The starting design was a 63-residue minibinder with two helices, set against a hemerythrin family protein from a Magnetococcales bacterium. All structures and outcomes described here were computed, and none was measured in an experiment.

Target: MRLDPAAQSARLVWDKDLFIGIQMVDQDHQQIVVLINQVLDAMETGRTSEKFLSSLLDELIQFAKEHFRREEDLMDQYGYPELQSHREVHRFLENKIMNHKKAFLAGEAELGIAADLMKDWIVLHIQGVDRKYSRFLQARGVA

Starting design: SKEREKIKRQIRKVKKDVKYYEKKIRDFERNNGDKDGEMYLFLKLVLRHARRYLARLKIKLAQ

Predicted structure:
Amino acid sequence: MRLDPAAQSARLVWDKDLFIGIQMVDQDHQQIVVLINQVLDAMETGRTSEKFLSSLLDELIQFAKEHFRREEDLMDQYGYPELQSHREVHRFLENKIMNHKKAFLAGEAELGIAADLMKDWIVLHIQGVDRKYSRFLQARGVA
Amino acid sequence: SKEREKIKRQIRKVKKDVKYYEKKIRDFERNNGDKDGEMYLFLKLVLRHARRYLARLKIKLAQ
Repeated sequence: MRLDPAAQSARLVWDKDLFIGIQMVDQDHQQIVVLINQVLDAMETGRTSEKFLSSLLDELIQFAKEHFRREEDLMDQYGYPELQSHREVHRFLENKIMNHKKAFLAGEAELGIAADLMKDWIVLHIQGVDRKYSRFLQARGVA
Repeated sequence: SKEREKIKRQIRKVKKDVKYYEKKIRDFERNNGDKDGEMYLFLKLVLRHARRYLARLKIKLAQ
């Protein structure tokens, strides 16, 4: 999965190099990519109600929170040394997205900011961070 | 206009975010924090995102 800086509205394209090798986590990442793209698609059509956009963002936020808990539980189960740092980033991202949604509903912000942040974050998450813990788990027999 | 004033408010808010994250990163670096660690990489990402968004808002205001 690669982001093209010149195409800021570009959709995330799932490809083979984005699998980290932990089935549950790979499935969650694929779903997050689908949800991010759905928000981006709805924003581009221009025919989408604020209510529908809000519901799509809610679905993305809720699924991301559930994913974070599943990741954290897995890291905790196997004693991943950087679990606390990972949790801190998850909580920071959750808070930032939730606050942005509040601003959007109050007419103080554009919805696209949250989607763009999630888009940039998921790439960093998969390519840099999740692969480190994936190697740790795979060495311990997790697939 | 109301739209133009809304964009100006967004710019001011995002500028504060940029300054906040710049400070967080300087503090992290000053305290010899792990530059390969997840938090440092995340702060850099959020700062980059905020800077790109600020640039887009400025272009939108100029139109």

The binder's second helix made most of the contacts. Its Met39, Phe42 and Leu45 covered a largely hydrophobic stretch of the target that included Val89, Phe92, Trp121 and Leu124. Further along, its Arg52, Arg56 and Lys60 formed salt bridges with the target's Asp120, Asp116 and Glu110, respectively. From the first helix, Tyr21 reached the target's Phe92 and Lys96.

## Step 1: Position 38

Changing the binder's Glu38 to Leu was predicted to weaken binding. Leucine still lay against the target's His86, Val89 and Val129, but could not make glutamate's hydrogen bond to His86. Binder Val46 also lost contact with target Lys96. Either loss may have contributed in this setting.

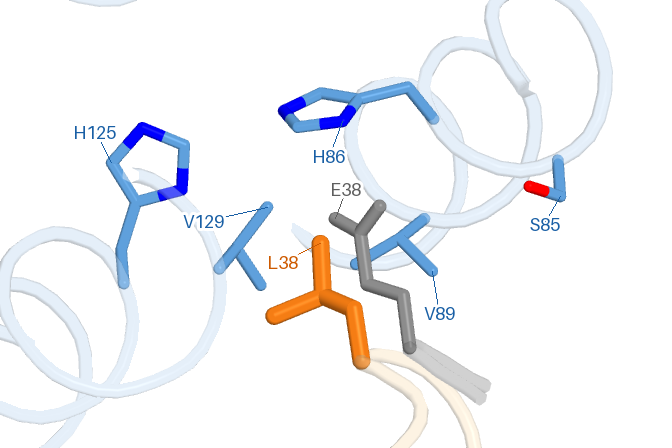
Glu38 to Leu near the target's His86, Val89 and Val129, with the old side chain gray, the new one orange and target residues blue. In every panel, a dashed line is a polar contact in that particular model; only those that persist from model to model count as bonds in the text.

## Step 2: Position 10

Substituting Gln10 to Asn left predicted binding about the same. Glutamine had only grazed the target's Glu108 and Ala109, while the shorter amide hydrogen-bonded to the Glu108 backbone. That bond to a loop apparently added little, and the parent sequence was kept.

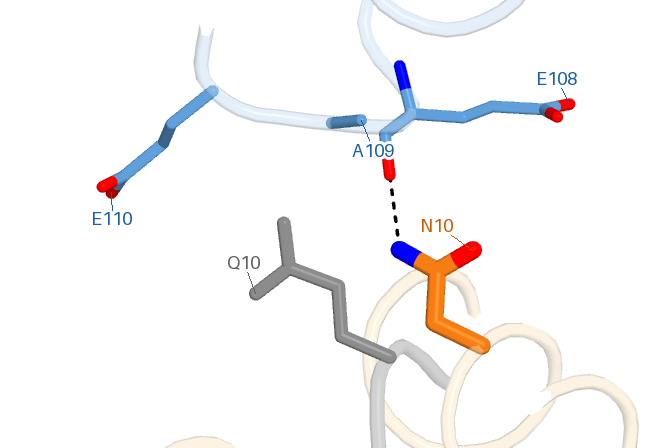
Gln10 to Asn beside the target's Glu108, Ala109 and Glu110.

## Step 3: Positions 49 and 60

With His49 to Asn and Lys60 to Gln, the modelled interaction held steady. Asn49 lost histidine's hydrogen bonds to the target backbone at Ile113 and Leu117, and neutral Gln60 gave up the salt bridge to target Glu110. Binder Arg56 picked up Glu110, perhaps compensating. Neither substitution was retained.

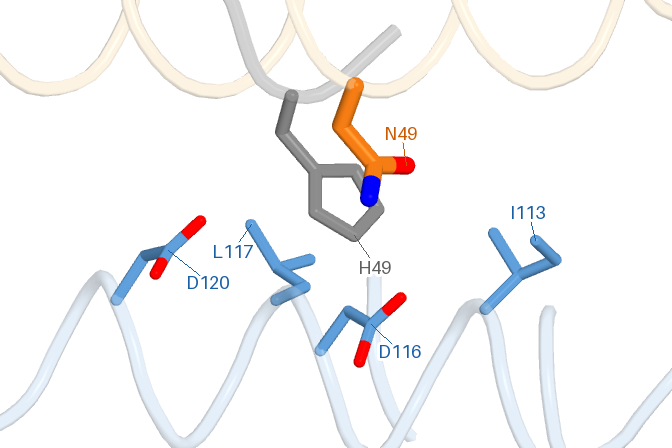
His49 to Asn with the target's Ile113, Asp116, Leu117 and Asp120.

## Step 4: Positions 17 and 49

Asp17 to Gly together with His49 to Phe made the design less likely to bind, by the model. The variant could not be placed reliably, so its contacts were unknown. Phenylalanine is bulkier than histidine and lacks its polar nitrogens, while glycine tends to destabilize helices. Either could have been responsible.

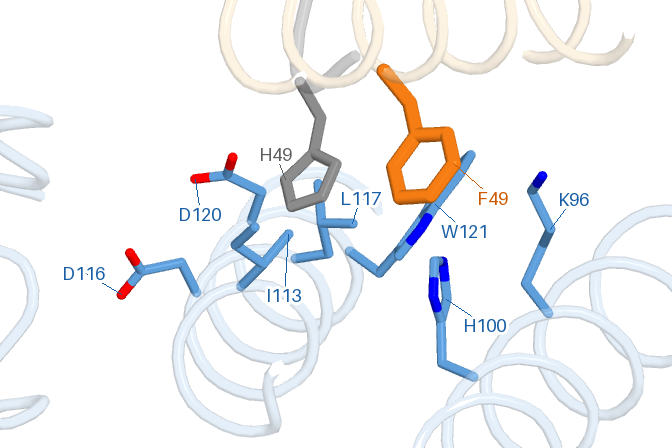
His49 to Phe among the target's Ile113, Asp116, Leu117 and Trp121.

## Step 5: Positions 39 and 52

Met39 to Asn and Arg52 to Tyr brought a predicted loss. Methionine had rested on the target's Glu88 and Val89, which the shorter, polar asparagine hardly reached. Tyrosine could not replace arginine's salt bridge with target Asp120. Packing and charge pairing were lost together, so their costs could not be separated.

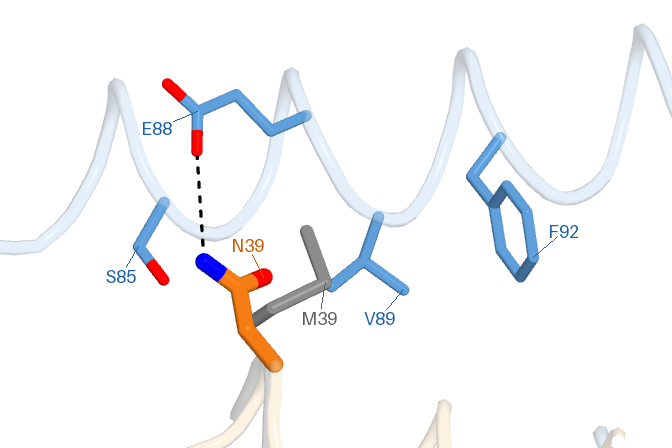
Met39 to Asn facing the target's Ser85, Glu88, Val89 and Phe92.

## Step 6: Positions 10 and 56

Pairing Gln10 to Arg with Arg56 to Leu made no real difference to predicted binding. Arg10 gained a salt bridge and a backbone hydrogen bond with target Glu108. Leu56 made no lasting contact, but binder Arg52 took over the bridge to target Asp116. Gains and losses seemed to cancel, and the parent sequence stood.

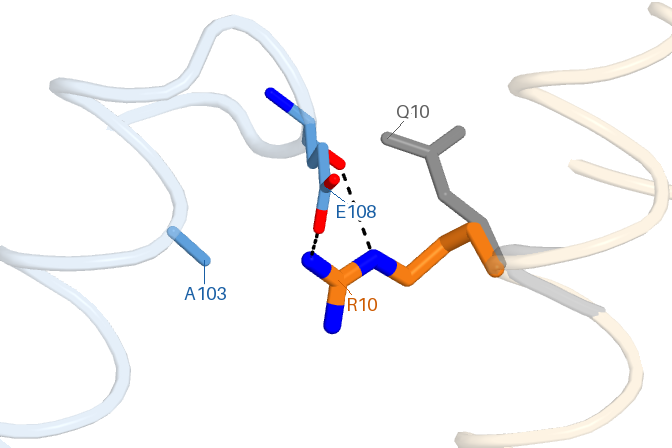
Gln10 to Arg near the target's Ala103 and Glu108, with the old binder laid onto the new pose.

## Step 7: Positions 38 and 45

The modelled interaction got much weaker with Glu38 to Lys and Leu45 to Lys. No dependable binding pose emerged. Leu45 had sat against the target's Trp121 and Leu124, where burying a charge would probably be costly. The charge reversal at 38, beside the target's His86 and Val89, may also have hurt.

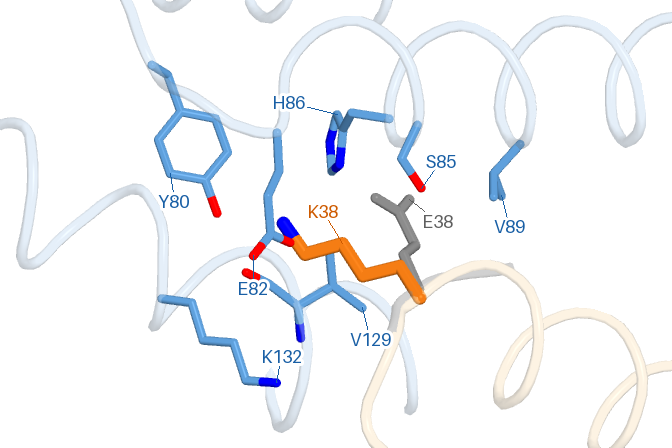
Glu38 to Lys near the target's His86, Val89 and Val129, with the variant laid onto the earlier design's pose.

## Step 8: Positions 13 and 36

Lys13 to Tyr, made alongside Asp36 to Asn, was predicted to strengthen binding. Lysine had made no persistent contact, whereas the tyrosine ring settled against the target's Ala103, Glu108 and Ala109. Loop position 36 stayed clear of the target in both forms. The added surface on the first helix was the likelier cause, though it was not tested alone. Both substitutions entered the parent sequence.

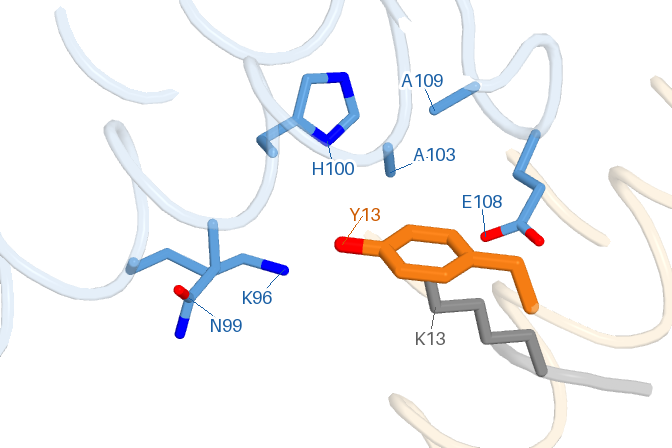
Lys13 to Tyr beside the target's His100, Ala103, Glu108 and Ala109.

## Step 9: Positions 38 and 59

After Glu38 to Met and Ile59 to Met, the design was about as likely to bind, by the model. Met38 traded hydrogen bonds to the target's His86 and His125 for packing against His125, while staying on Val89 and Val129. The trade may have been roughly even. Position 59 had no regular contact either way, and neither change was kept.

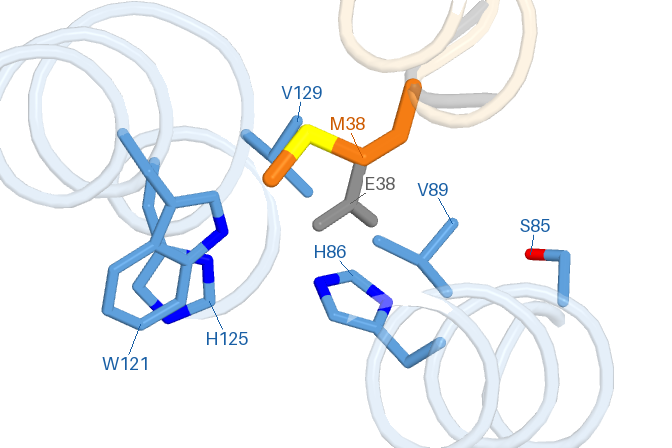
Glu38 to Met with the target's His86, Val89, His125 and Val129.

## Step 10: Position 42

Phe42 to Thr gave a predicted gain on its own. Threonine kept contact with the target's Val89, Phe92 and Leu93 but no longer reached Trp121, and binder Val46 now met target Phe92. The smaller side chain may have let the helix seat more comfortably, although the contacts alone did not establish why. Thr42 was carried forward.

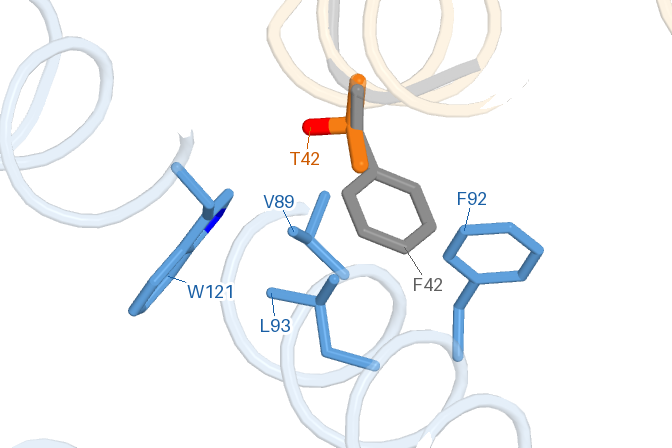
Phe42 to Thr against the target's Val89, Phe92, Leu93 and Trp121.

## Step 11: Position 57

Leu57 to Gln had no clear effect on the modelled interaction. Leucine had made no stable contact, and glutamine merely brushed target Glu110, suggesting a peripheral position. Binder Tyr13 gained a hydrogen bond to target His100, but the substitution was not adopted.

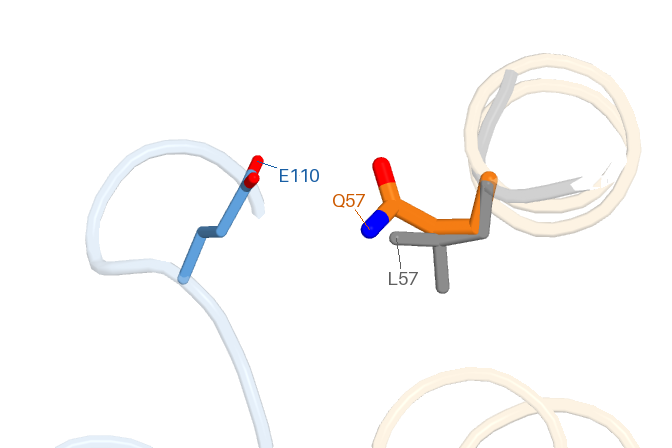
Leu57 to Gln near the target's Glu110.

## Step 12: Positions 10 and 52

A large predicted loss followed Gln10 to Val and Arg52 to His. Val10 shifted contact from the target's Glu108 to Glu110 and Ile113. Histidine, shorter than arginine and mostly uncharged, lost the salt bridge to target Asp120. That bridge had also disappeared in step 5, making it a plausible cause, though each time a second substitution was present.

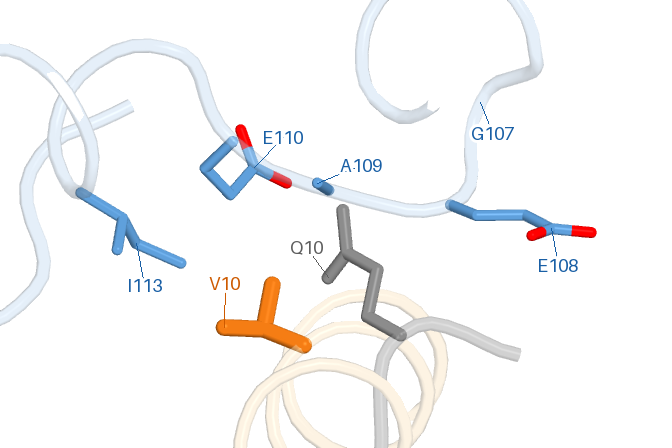
Gln10 to Val beside the target's Glu108, Glu110 and Ile113.

## Step 13: Positions 9 and 45

Arg9 to Tyr with Leu45 to Phe was predicted to weaken binding sharply. Position 9 only skimmed target Glu108 before and after. Phe45 kept the target's Asp120 and Trp121 and added Leu124, while binder Thr42 lost target Leu93. These contacts did not explain so large a drop. Crowding by the ring, or loss of a positive charge near the acidic loop, might have mattered.

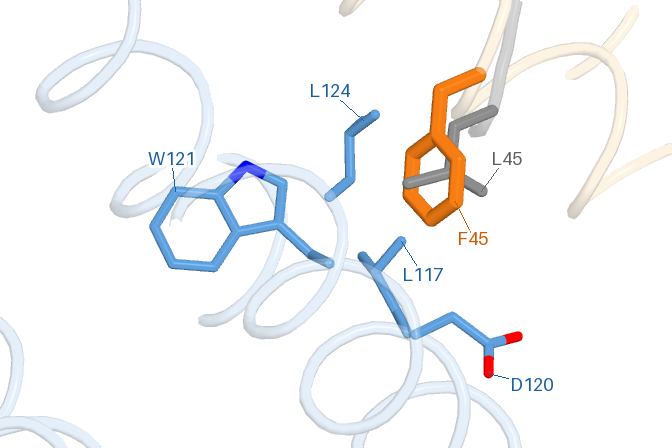
Leu45 to Phe among the target's Leu117, Asp120, Trp121 and Leu124.

## Step 14: Positions 10 and 53

Combining Gln10 to Arg with Tyr53 to Val made the modelled interaction weaker. Arg10 formed a salt bridge with target Glu110. Val53 still touched target Ile113 but lost tyrosine's packing and backbone hydrogen bond at Glu110. Since Arg10 had been tolerated in step 6, removing the tyrosine was the more probable cause.

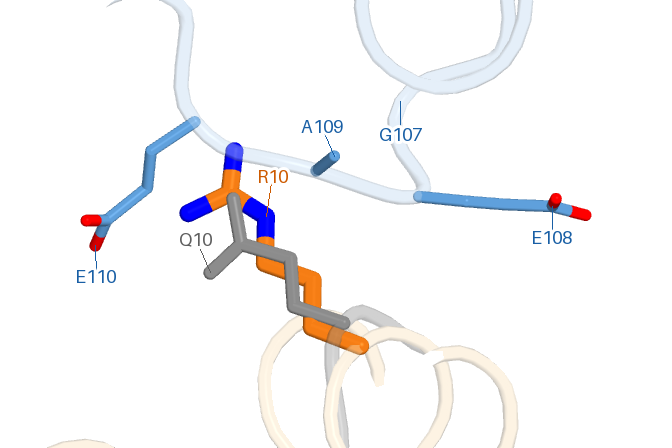
Gln10 to Arg along the target's loop from Gly107 to Glu110.

## Step 15: Positions 38 and 43

Glu38 to Leu and Leu43 to Trp made the design more likely to bind, by the model, and both joined the parent sequence. Leu38 gave up glutamate's hydrogen bonds and lay against the target's His86, Val89 and Val129. Trp43 offered a broader, aromatic surface to target Phe92, which leucine had also touched. Leu38 alone had been a predicted loss in step 1, so the difference may have come from Trp43 or from intervening changes such as Thr42.

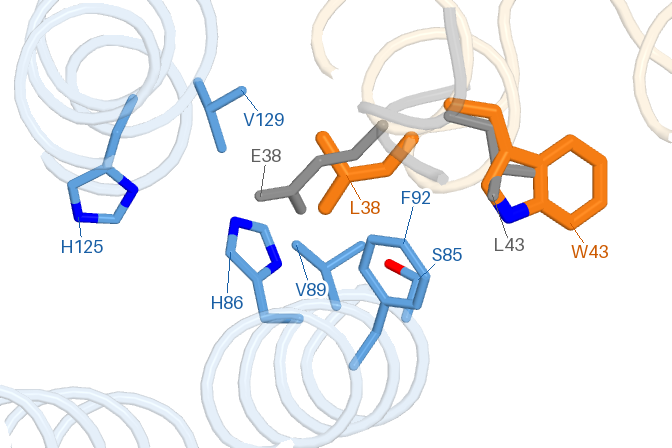
Glu38 to Leu and Leu43 to Trp with the target's His86, Val89, Phe92 and Val129.

## Step 16: Positions 32 and 60

Predicted binding was essentially unchanged by Asn32 to Gly and Lys60 to Arg. Loop position 32 remained off the interface, and arginine preserved lysine's salt bridge to target Glu110. Either positive side chain seemed to serve, and the parent sequence stayed in place.

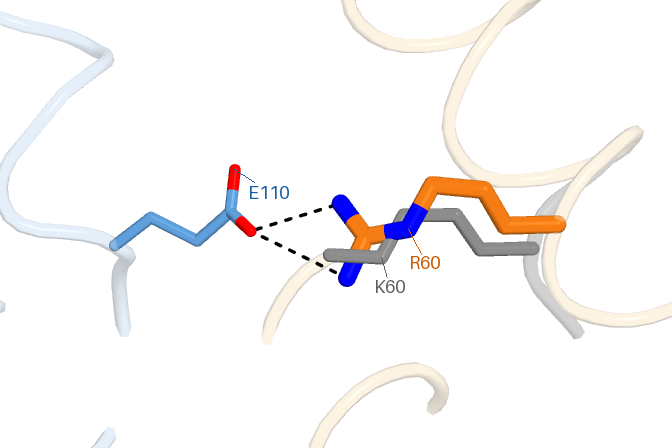
Lys60 to Arg next to the target's Glu110.

## Step 17: Positions 31 and 49

Asn31 to Ala with His49 to Asn produced neither a predicted gain nor a loss. Position 31 stayed away from the target. Asn49 exchanged hydrogen bonds to the target's Asp116 and Leu117 for one to the Ile113 backbone, and binder Arg48 gained a salt bridge with target Asp120. As in step 3, a smaller polar residue appeared tolerable, but the pair was not kept.

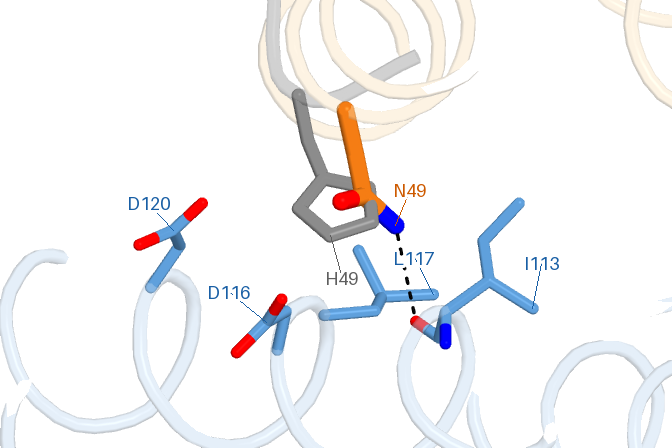
His49 to Asn near the target's Ile113, Asp116, Leu117 and Asp120.

## The resulting design

The best design came from step 15 and carried Lys13 to Tyr, Asp36 to Asn, Glu38 to Leu, Phe42 to Thr and Leu43 to Trp. By the model, it was far more likely to bind than the starting design, and its interface was predicted with confidence.

Final design: SKEREKIKRQIRYVKKDVKYYEKKIRDFERNNGDKNGLMYLTWKLVLRHARRYLARLKIKLAQ

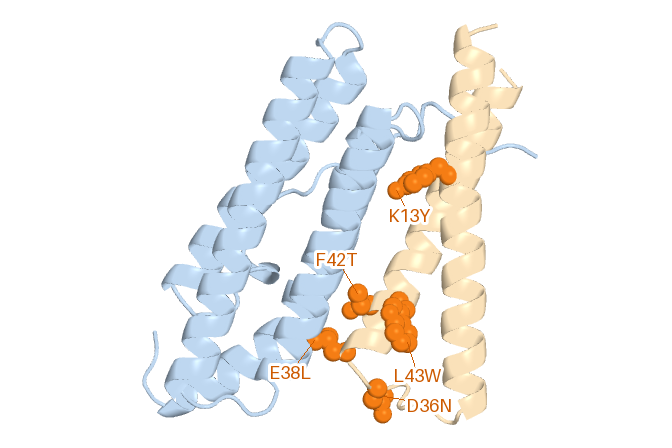
The whole final complex, with the target pale blue, the binder pale orange and side chains that differ from the start as orange spheres.

## What the target wanted

The predictions favored close packing around the target's Val89 and Phe92, supplied by the binder's Leu38, Met39, Thr42, Trp43 and Val46, with Tyr21 alongside. Size mattered: threonine was preferred to phenylalanine at 42, the only gain traced to a single substitution. Leucine at 38 was favored only in combination. On the first helix, the results pointed to an aromatic residue at 13, against the target's His100, Ala103 and Ala109.

Toward the target's acidic side, the predictions favored keeping the binder's Arg52 opposite Asp120, Tyr53 against Glu110 and Ile113, and a polar histidine or asparagine at 49. Binder positions 56 and 60 were more forgiving, and extra polar contacts from position 10 brought no evident benefit.

The changes to avoid, all inferred from paired substitutions, were lysine or phenylalanine in place of Leu45, lysine at 38, asparagine at 39, phenylalanine at 49, valine at 53, and any replacement of Arg52 that broke its salt bridge.